# Nanobody mutations against a gammaproteobacterial PIN domain-containing protein

The nanobody covered a largely nonpolar patch of helical surface on its target, a PIN domain-containing protein from Gammaproteobacteria, along with the more polar loops beside it. None of these binders was made or assayed, so all structures and binding effects are predictions.

Target sequence: MIHFDTNALIALPHWARAGHPLVKRVVQGEAAAVCAAVWYEYLLGPLADGESELAHAFLSGRVEPMLEEDAVLGAELFNAAGRRRTLRTDALIAAAAIRAGADFVTLNVTDFQPFVVHGLRLVPASLA

Starting nanobody: EVQLVESGGGLVQAGGSLRLSCVASGIDIRDYIMAWYRQPPGNERDWVATILPDFTYYADSVKGRFTVSRDNAKNTLYLQMNSLEPEDTATYYCWDQYNNIWGQGTLVTVSS

This is the structural model for those sequences.
């Protein structure tokens, strides 16, 4: 299972064209998903024609709901990371990825690094 | 209910060509990842090809010889297989990844 952050989902058309290793994992049958917070951020756009259709097909429609347990863990992650305002949404996104037991893909590795000690599995920094 | 029906398999000489079809019902194939897999006799299913909106992907063993495509109006997935080799002998399946639905398969036999 792979969970995508918003900026990784925005990069998808480029990665698909290039045959990026993460795209290859998904097209060979590994499940890909986002949490609803990511999908919301993605749809705020602007998006070019066909971008959201590609993303939705790539995810096979797996937009996971936010659950009460994501709020609980997300708050714990946020508080443990020093209550930085810039991490409010990132902590919730991380909580959903941890609940899914997913590899987490983001272009903003620095912001998610504080959550690794709490069970977040980041894709390596090279996005390789 | 989702159904996938493969056809077009048969016996072909090495170097020959075949076109497989997969007719889908109960889904719109535009909305999902669609894939071809194959199961050689006595072996596990191997990935062959995947199609997304605007993109296609191939296993290294078939790249340049096989082409996946679809006709959205007919809700049909295709696999054009050229320069067939005896190692391509398998039952070929189409797959809807989201619903985890497989077709019944179509047998391709490539003779030397």
């Amino acid at each position: 299972m792979i969970h995508f952050d918003t900026n990784a989902l925005i990069a998808l058309p480029h990665w698909a064209r290039a045959g990026h290793p993460l795209v290859k994992r998904v097209v060979q049958g590994e499940a890909a998903a986002v949490c609803a917070a990511v999908w919301y951020e993605y749809l705020l756009g602007p998006l070019a024609d066909g971008e959201s259709e590609l993303a939705h097909a790539f995810l096979s429609g797996r937009v996971e709901p936010m659950l009460e347990e994501d709020a609980v863990l997300g708050a714990e992650l946020f508080n443990a990371a020093g209550r930085r305002r810039t991490l409010r949404t990132d902590a919730l996104i991380a909580a959903a990825a941890i609940r899914a037991g997913a590899d987490f893909v983001t272009l903003n590795v620095t912001d998610f690094q504080p959550f690794v000690v709490h069970g977040l599995r980041l894709v390596p920094a090279s996005l390789a | 209910e989702v159904q996938l029906v493969e056809s077009g398999g048969g016996l072909v000489q090495a170097g020959g060509s075949l076109r497989l079809s997969c007719v889908a019902s109960g889904i719109d194939i535009r909305d999902y990842i669609m894939a071809w897999y194959r199961q050689p006799p006595g072996n596990e299913r191997d990935w062959v090809a995947t199609i997304l909106p605007d993109f296609t992907y191939y296993a290294d063993s078939v790249k340049g010889r096989f082409t996946v495509s679809r006709d959205n109006a007919k809700n049909t997935l295709y696999l054009q297989m050229n320069s067939l080799e005896p190692e391509d002998t398998a039952t070929y399946y189409c797959w809807d990844q989201y619903n985890n639905i497989w077709g019944q398969g179509t047998l391709v036999t490539v003779s030397s």

Numbering runs sequentially along each chain, without an antibody scheme. At the start, the binder's CDR2 lay over the target's A16, R17, V23, V27, L54, A57 and F58, while CDR3 met its loop residues G29, E30 and S60. Each mutation was made in the binder and compared with the baseline, the best design up to that point.

## Y57→V

When Y57→V was introduced into CDR2, predicted binding was greatly weakened. The tyrosine had hydrogen-bonded to the backbone of target A16 and packed against target V23 and V27. Valine, shorter and without a hydroxyl, probably could not span these sites, and the mutant had no reliable pose.

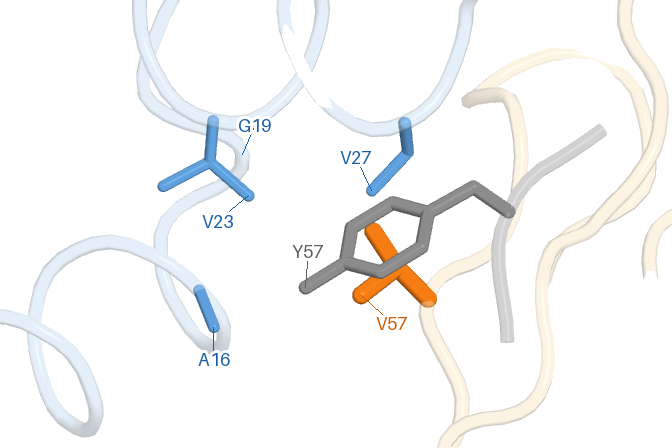
Y57→V near target A16, G19, V23 and V27, with the old side chain gray, the new one orange and target residues blue. Only one of the repeated predictions is pictured each time, with dashes for its possible hydrogen bonds; the text goes by what most predictions agree on, which may be fewer bonds.

## Q97→Y

With Q97→Y in CDR3, the binder was expected to bind far less readily. Glutamine had rested on target G29 and hydrogen-bonded to the backbone of target E30. No dependable pose emerged, perhaps because a rigid ring fitted poorly where a slim amide had reached the loop.

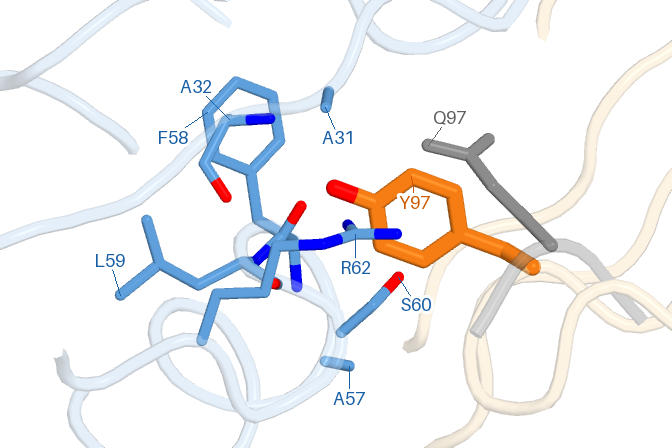
Q97→Y overlaid on the baseline pose, near target A57, F58, S60 and R62.

## L52→R

For L52→R in CDR2, predicted binding went down sharply. Leucine had packed against target L54 and F58. Arginine likely put a charge against this greasy helix face, and the complex could not be modelled with confidence.

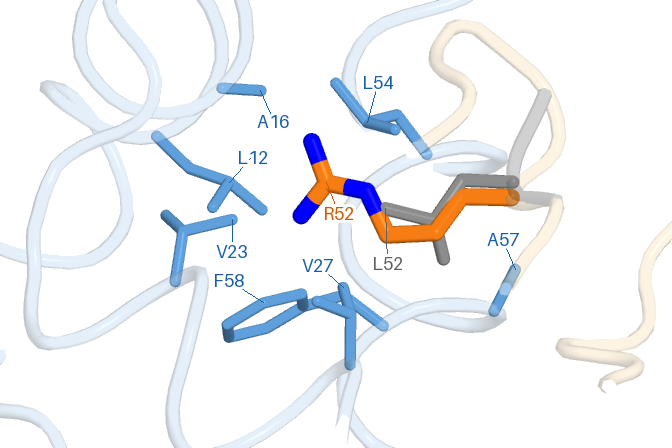
L52→R overlaid on the baseline pose, near target V27, L54, A57 and F58.

## Y57→T

When Y57→T was introduced, modelled binding was much weaker. Threonine offered a hydroxyl, but presumably too close to the binder's backbone to reach target A16, and little bulk to cover target V23 and V27. Its placement was uncertain.

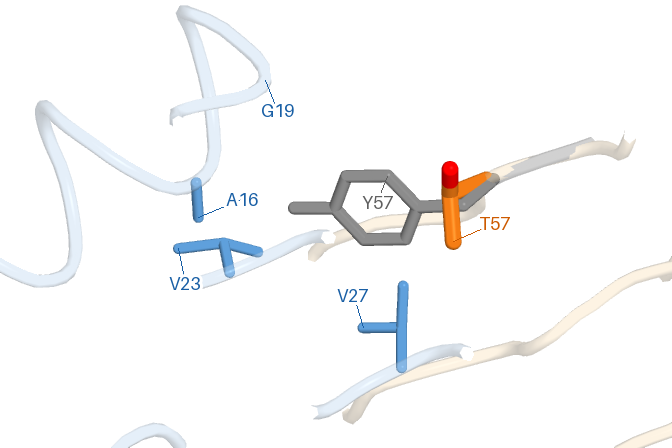
Y57→T overlaid on the baseline pose, near target A16, G19, V23 and V27.

## D31→K

With D31→K in CDR1, the binder was predicted to bind more readily. Aspartate had only grazed target H56 and A57, and lysine did likewise while also brushing target S60.

The gains lay elsewhere. Binder I33 formed a backbone-to-backbone hydrogen bond with target A57, binder L52 packed on that alanine, and binder Q97 bonded to the backbone of target G29. Reversing this peripheral charge may have let the loops settle closer. K31 was carried into the baseline.

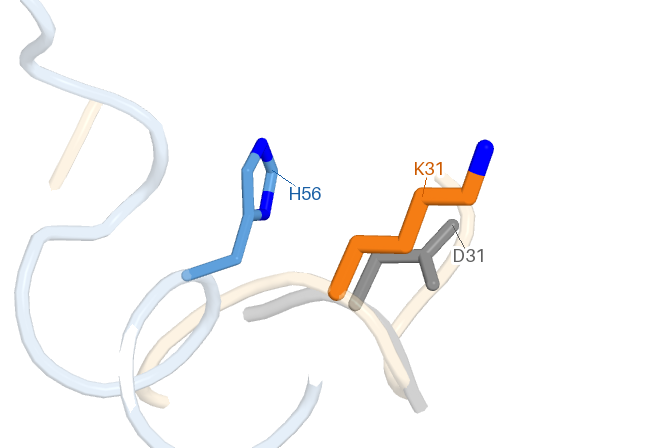
D31→K beside target H56.

## Y57→W

For Y57→W, predicted binding went down. Tryptophan packed on target A16, V23 and V27 but lacked tyrosine's hydrogen bond to A16. Binder I33 also lost its backbone bond to target A57, and binder W47 its packing on target V27. A large ring apparently preserved the pose without fully replacing tyrosine.

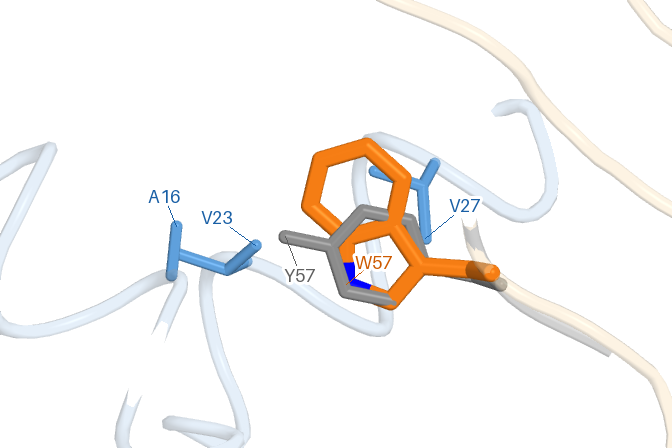
Y57→W near target A16, V23 and V27.

## Q97→K

When Q97→K was introduced, computed binding was weakened. In this baseline, glutamine hydrogen-bonded to the backbones of target V26, G29 and E30 and to target S60, with a further backbone-mediated bond to target R62. Lysine retained the V26 and E30 bonds and merely packed on G29.

Binder Y32 also came off target S60, and the backbone bond from binder I33 to target A57 disappeared. An amide both donates and accepts hydrogen bonds, whereas lysine's amine only donates, which may explain the poorer fit.

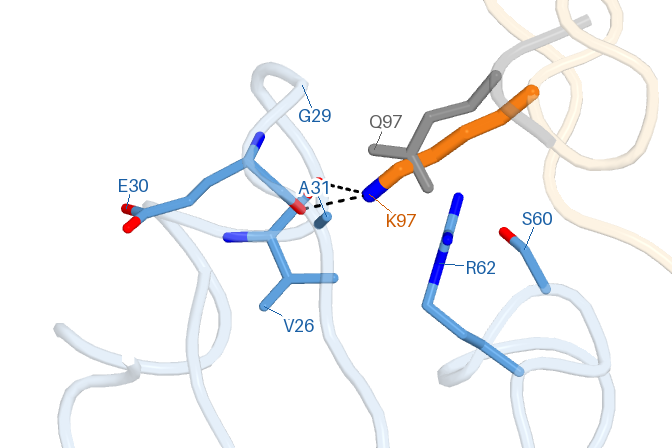
Q97→K near target V26, G29, E30, S60 and R62.

## T50→N

With T50→N in CDR2, the binder was expected to bind much less readily. Threonine had both packed on target V27 and hydrogen-bonded to its backbone. Asparagine, longer and lacking the methyl group, probably could not do both, and no convincing pose was found.

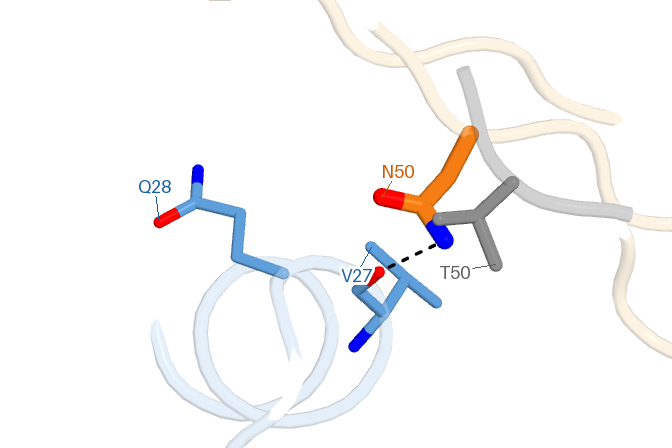
T50→N near target V27 and Q28.

## Y32→E

For Y32→E in CDR1, predicted binding fell steeply. The tyrosine had lain against target S60. Glutamate exchanged that broad surface for a charge, plausibly a poor partner here, and left the pose unresolved.

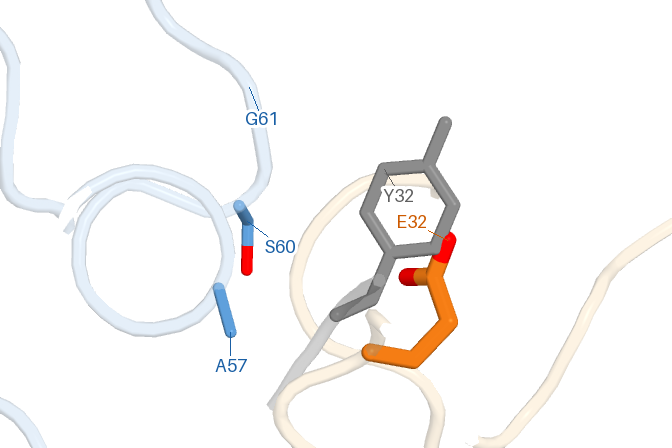
Y32→E overlaid on the baseline pose, near target A57, S60 and G61.

## Y32→F

When Y32→F was introduced, predicted binding was essentially unchanged. Phenylalanine packed on target S60 as tyrosine had, suggesting that the ring mattered more than the hydroxyl. The baseline kept Y32.

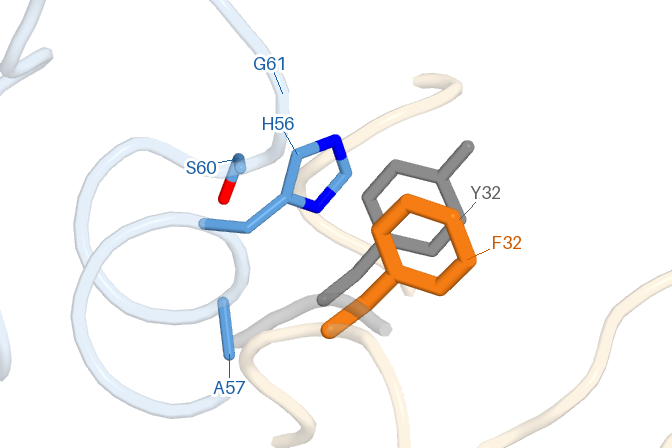
Y32→F near target H56, A57, S60 and G61.

## R30→L

With R30→L in CDR1, the binder was expected to bind about as before. Both side chains only skimmed target A57, so there was probably little to gain or lose. R30 stayed.

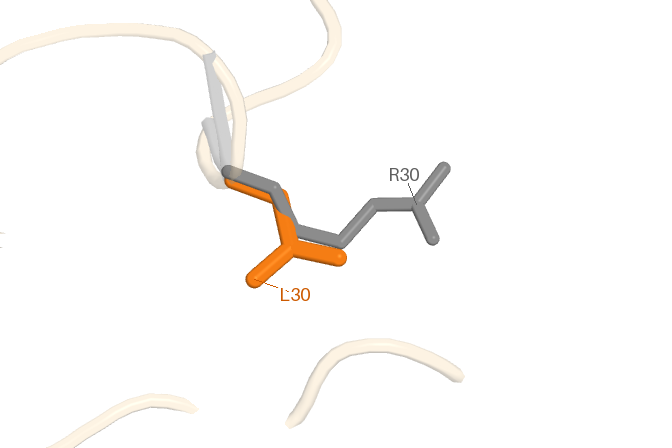
R30→L, with no target residue close enough to be drawn.

## Y98→K

For Y98→K in CDR3, predicted binding went up. Tyrosine had packed on target S60 and R62, whereas lysine packed only on S60, and binder Q97 lost its bond to the backbone of target G29. These reduced contacts did not explain the gain. K98 joined K31 in the baseline.

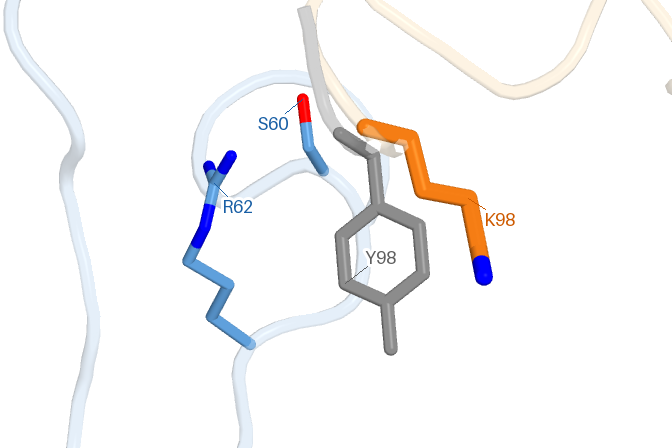
Y98→K near target S60 and R62.

## Y57→L

When Y57→L was introduced, modelled binding was greatly weakened, and no trustworthy pose remained. Leucine could in principle suit target V23 and V27, but it could not bond to target A16 as tyrosine had. Alongside valine, threonine and tryptophan, this suggested that the pose needed a large aromatic ring, with tyrosine's hydroxyl adding further support.

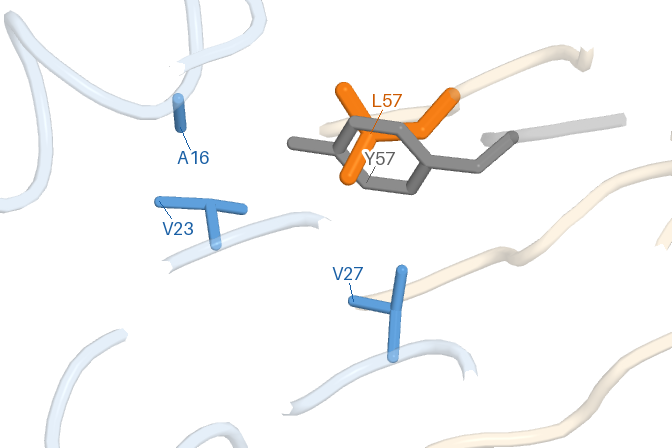
Y57→L near target A16, V23 and V27.

## Y32→F with K31 and K98

With Y32→F made in the updated baseline, the binder was predicted to bind much as before. Either ring packed on target S60, so the lysine at binder position 98 had apparently not altered this tolerance. Y32 was retained.

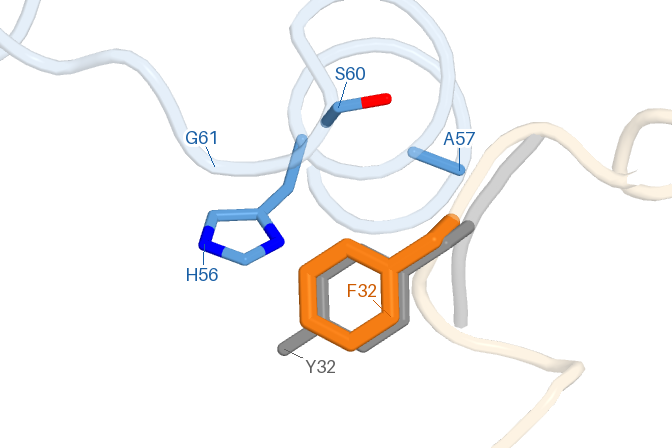
Y32→F near target H56, A57, S60 and G61.

## P53→V

For P53→V in CDR2, predicted binding went up. Proline had packed on target L54 and A57, and valine packed on L54 alone. Replacing proline may have relaxed the loop while keeping a nonpolar contact, though the contacts themselves showed no cause for the gain. V53 entered the baseline.

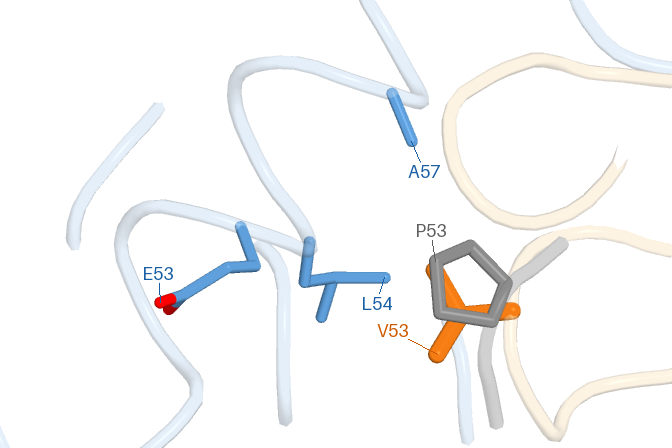
P53→V near target E53, L54 and A57.

## Y32→F with K31, V53 and K98

When Y32→F was introduced into this baseline, computed binding was again essentially unchanged. Packing on target S60 survived the loss of the hydroxyl, and the baseline kept its tyrosine.

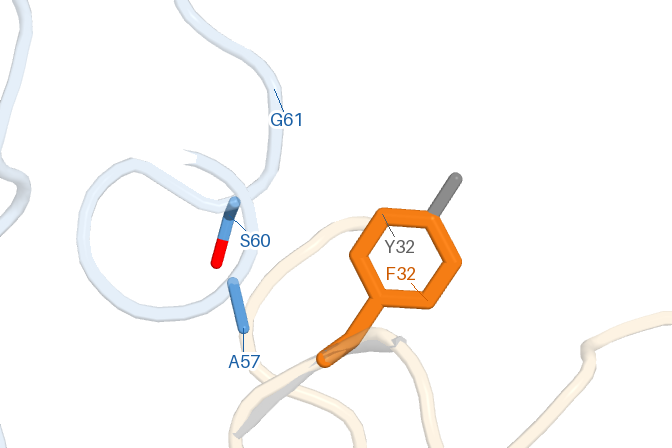
Y32→F near target A57, S60 and G61.

## The resulting design

The best design combined D31→K, P53→V and Y98→K. It had a confidently modelled interface and was predicted to bind far better than the starting nanobody.

Final sequence: EVQLVESGGGLVQAGGSLRLSCVASGIDIRKYIMAWYRQPPGNERDWVATILVDFTYYADSVKGRFTVSRDNAKNTLYLQMNSLEPEDTATYYCWDQKNNIWGQGTLVTVSS

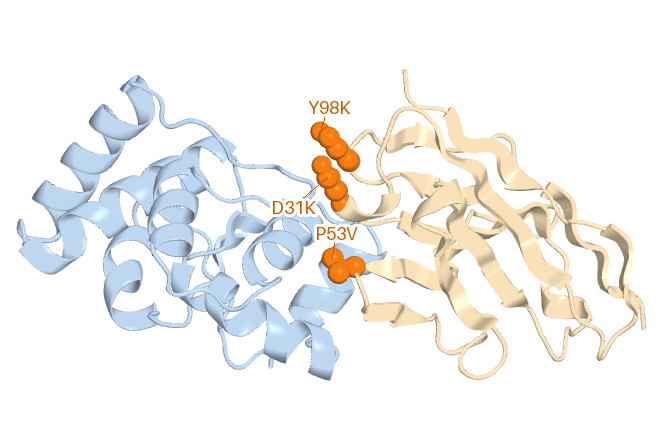
The final complex, with the target pale blue, the binder pale orange and side chains that differ from the start as orange spheres.

## What the target wanted from a binder

On the target's helices, the predictions favored nonpolar packing backed by hydrogen bonds to the main chain. Binder Y57 supplied a long aromatic side chain that covered target V23 and V27 and bonded to target A16. Binder T50 offered target V27 a compact side chain able to pack and bond at once. Binder L52 gave a hydrophobic surface to target L54, A57 and F58, supported by binder I33, V53 and F55.

At the target's loops, the predictions favored glutamine at binder position 97, finally bonded to target V26, S60 and R62, and either tyrosine or phenylalanine at binder position 32 over target S60. Binder Y37 and W47 met target Q28 and binder W95 met target G29, but these positions were never varied.

The predicted gains came from lysine at binder positions 31 and 98 and valine at 53, none through a clear new contact of its own. The changes to avoid were arginine at binder position 52, glutamate at 32, asparagine at 50, tyrosine or lysine at 97, and smaller side chains or, less severely, tryptophan at 57.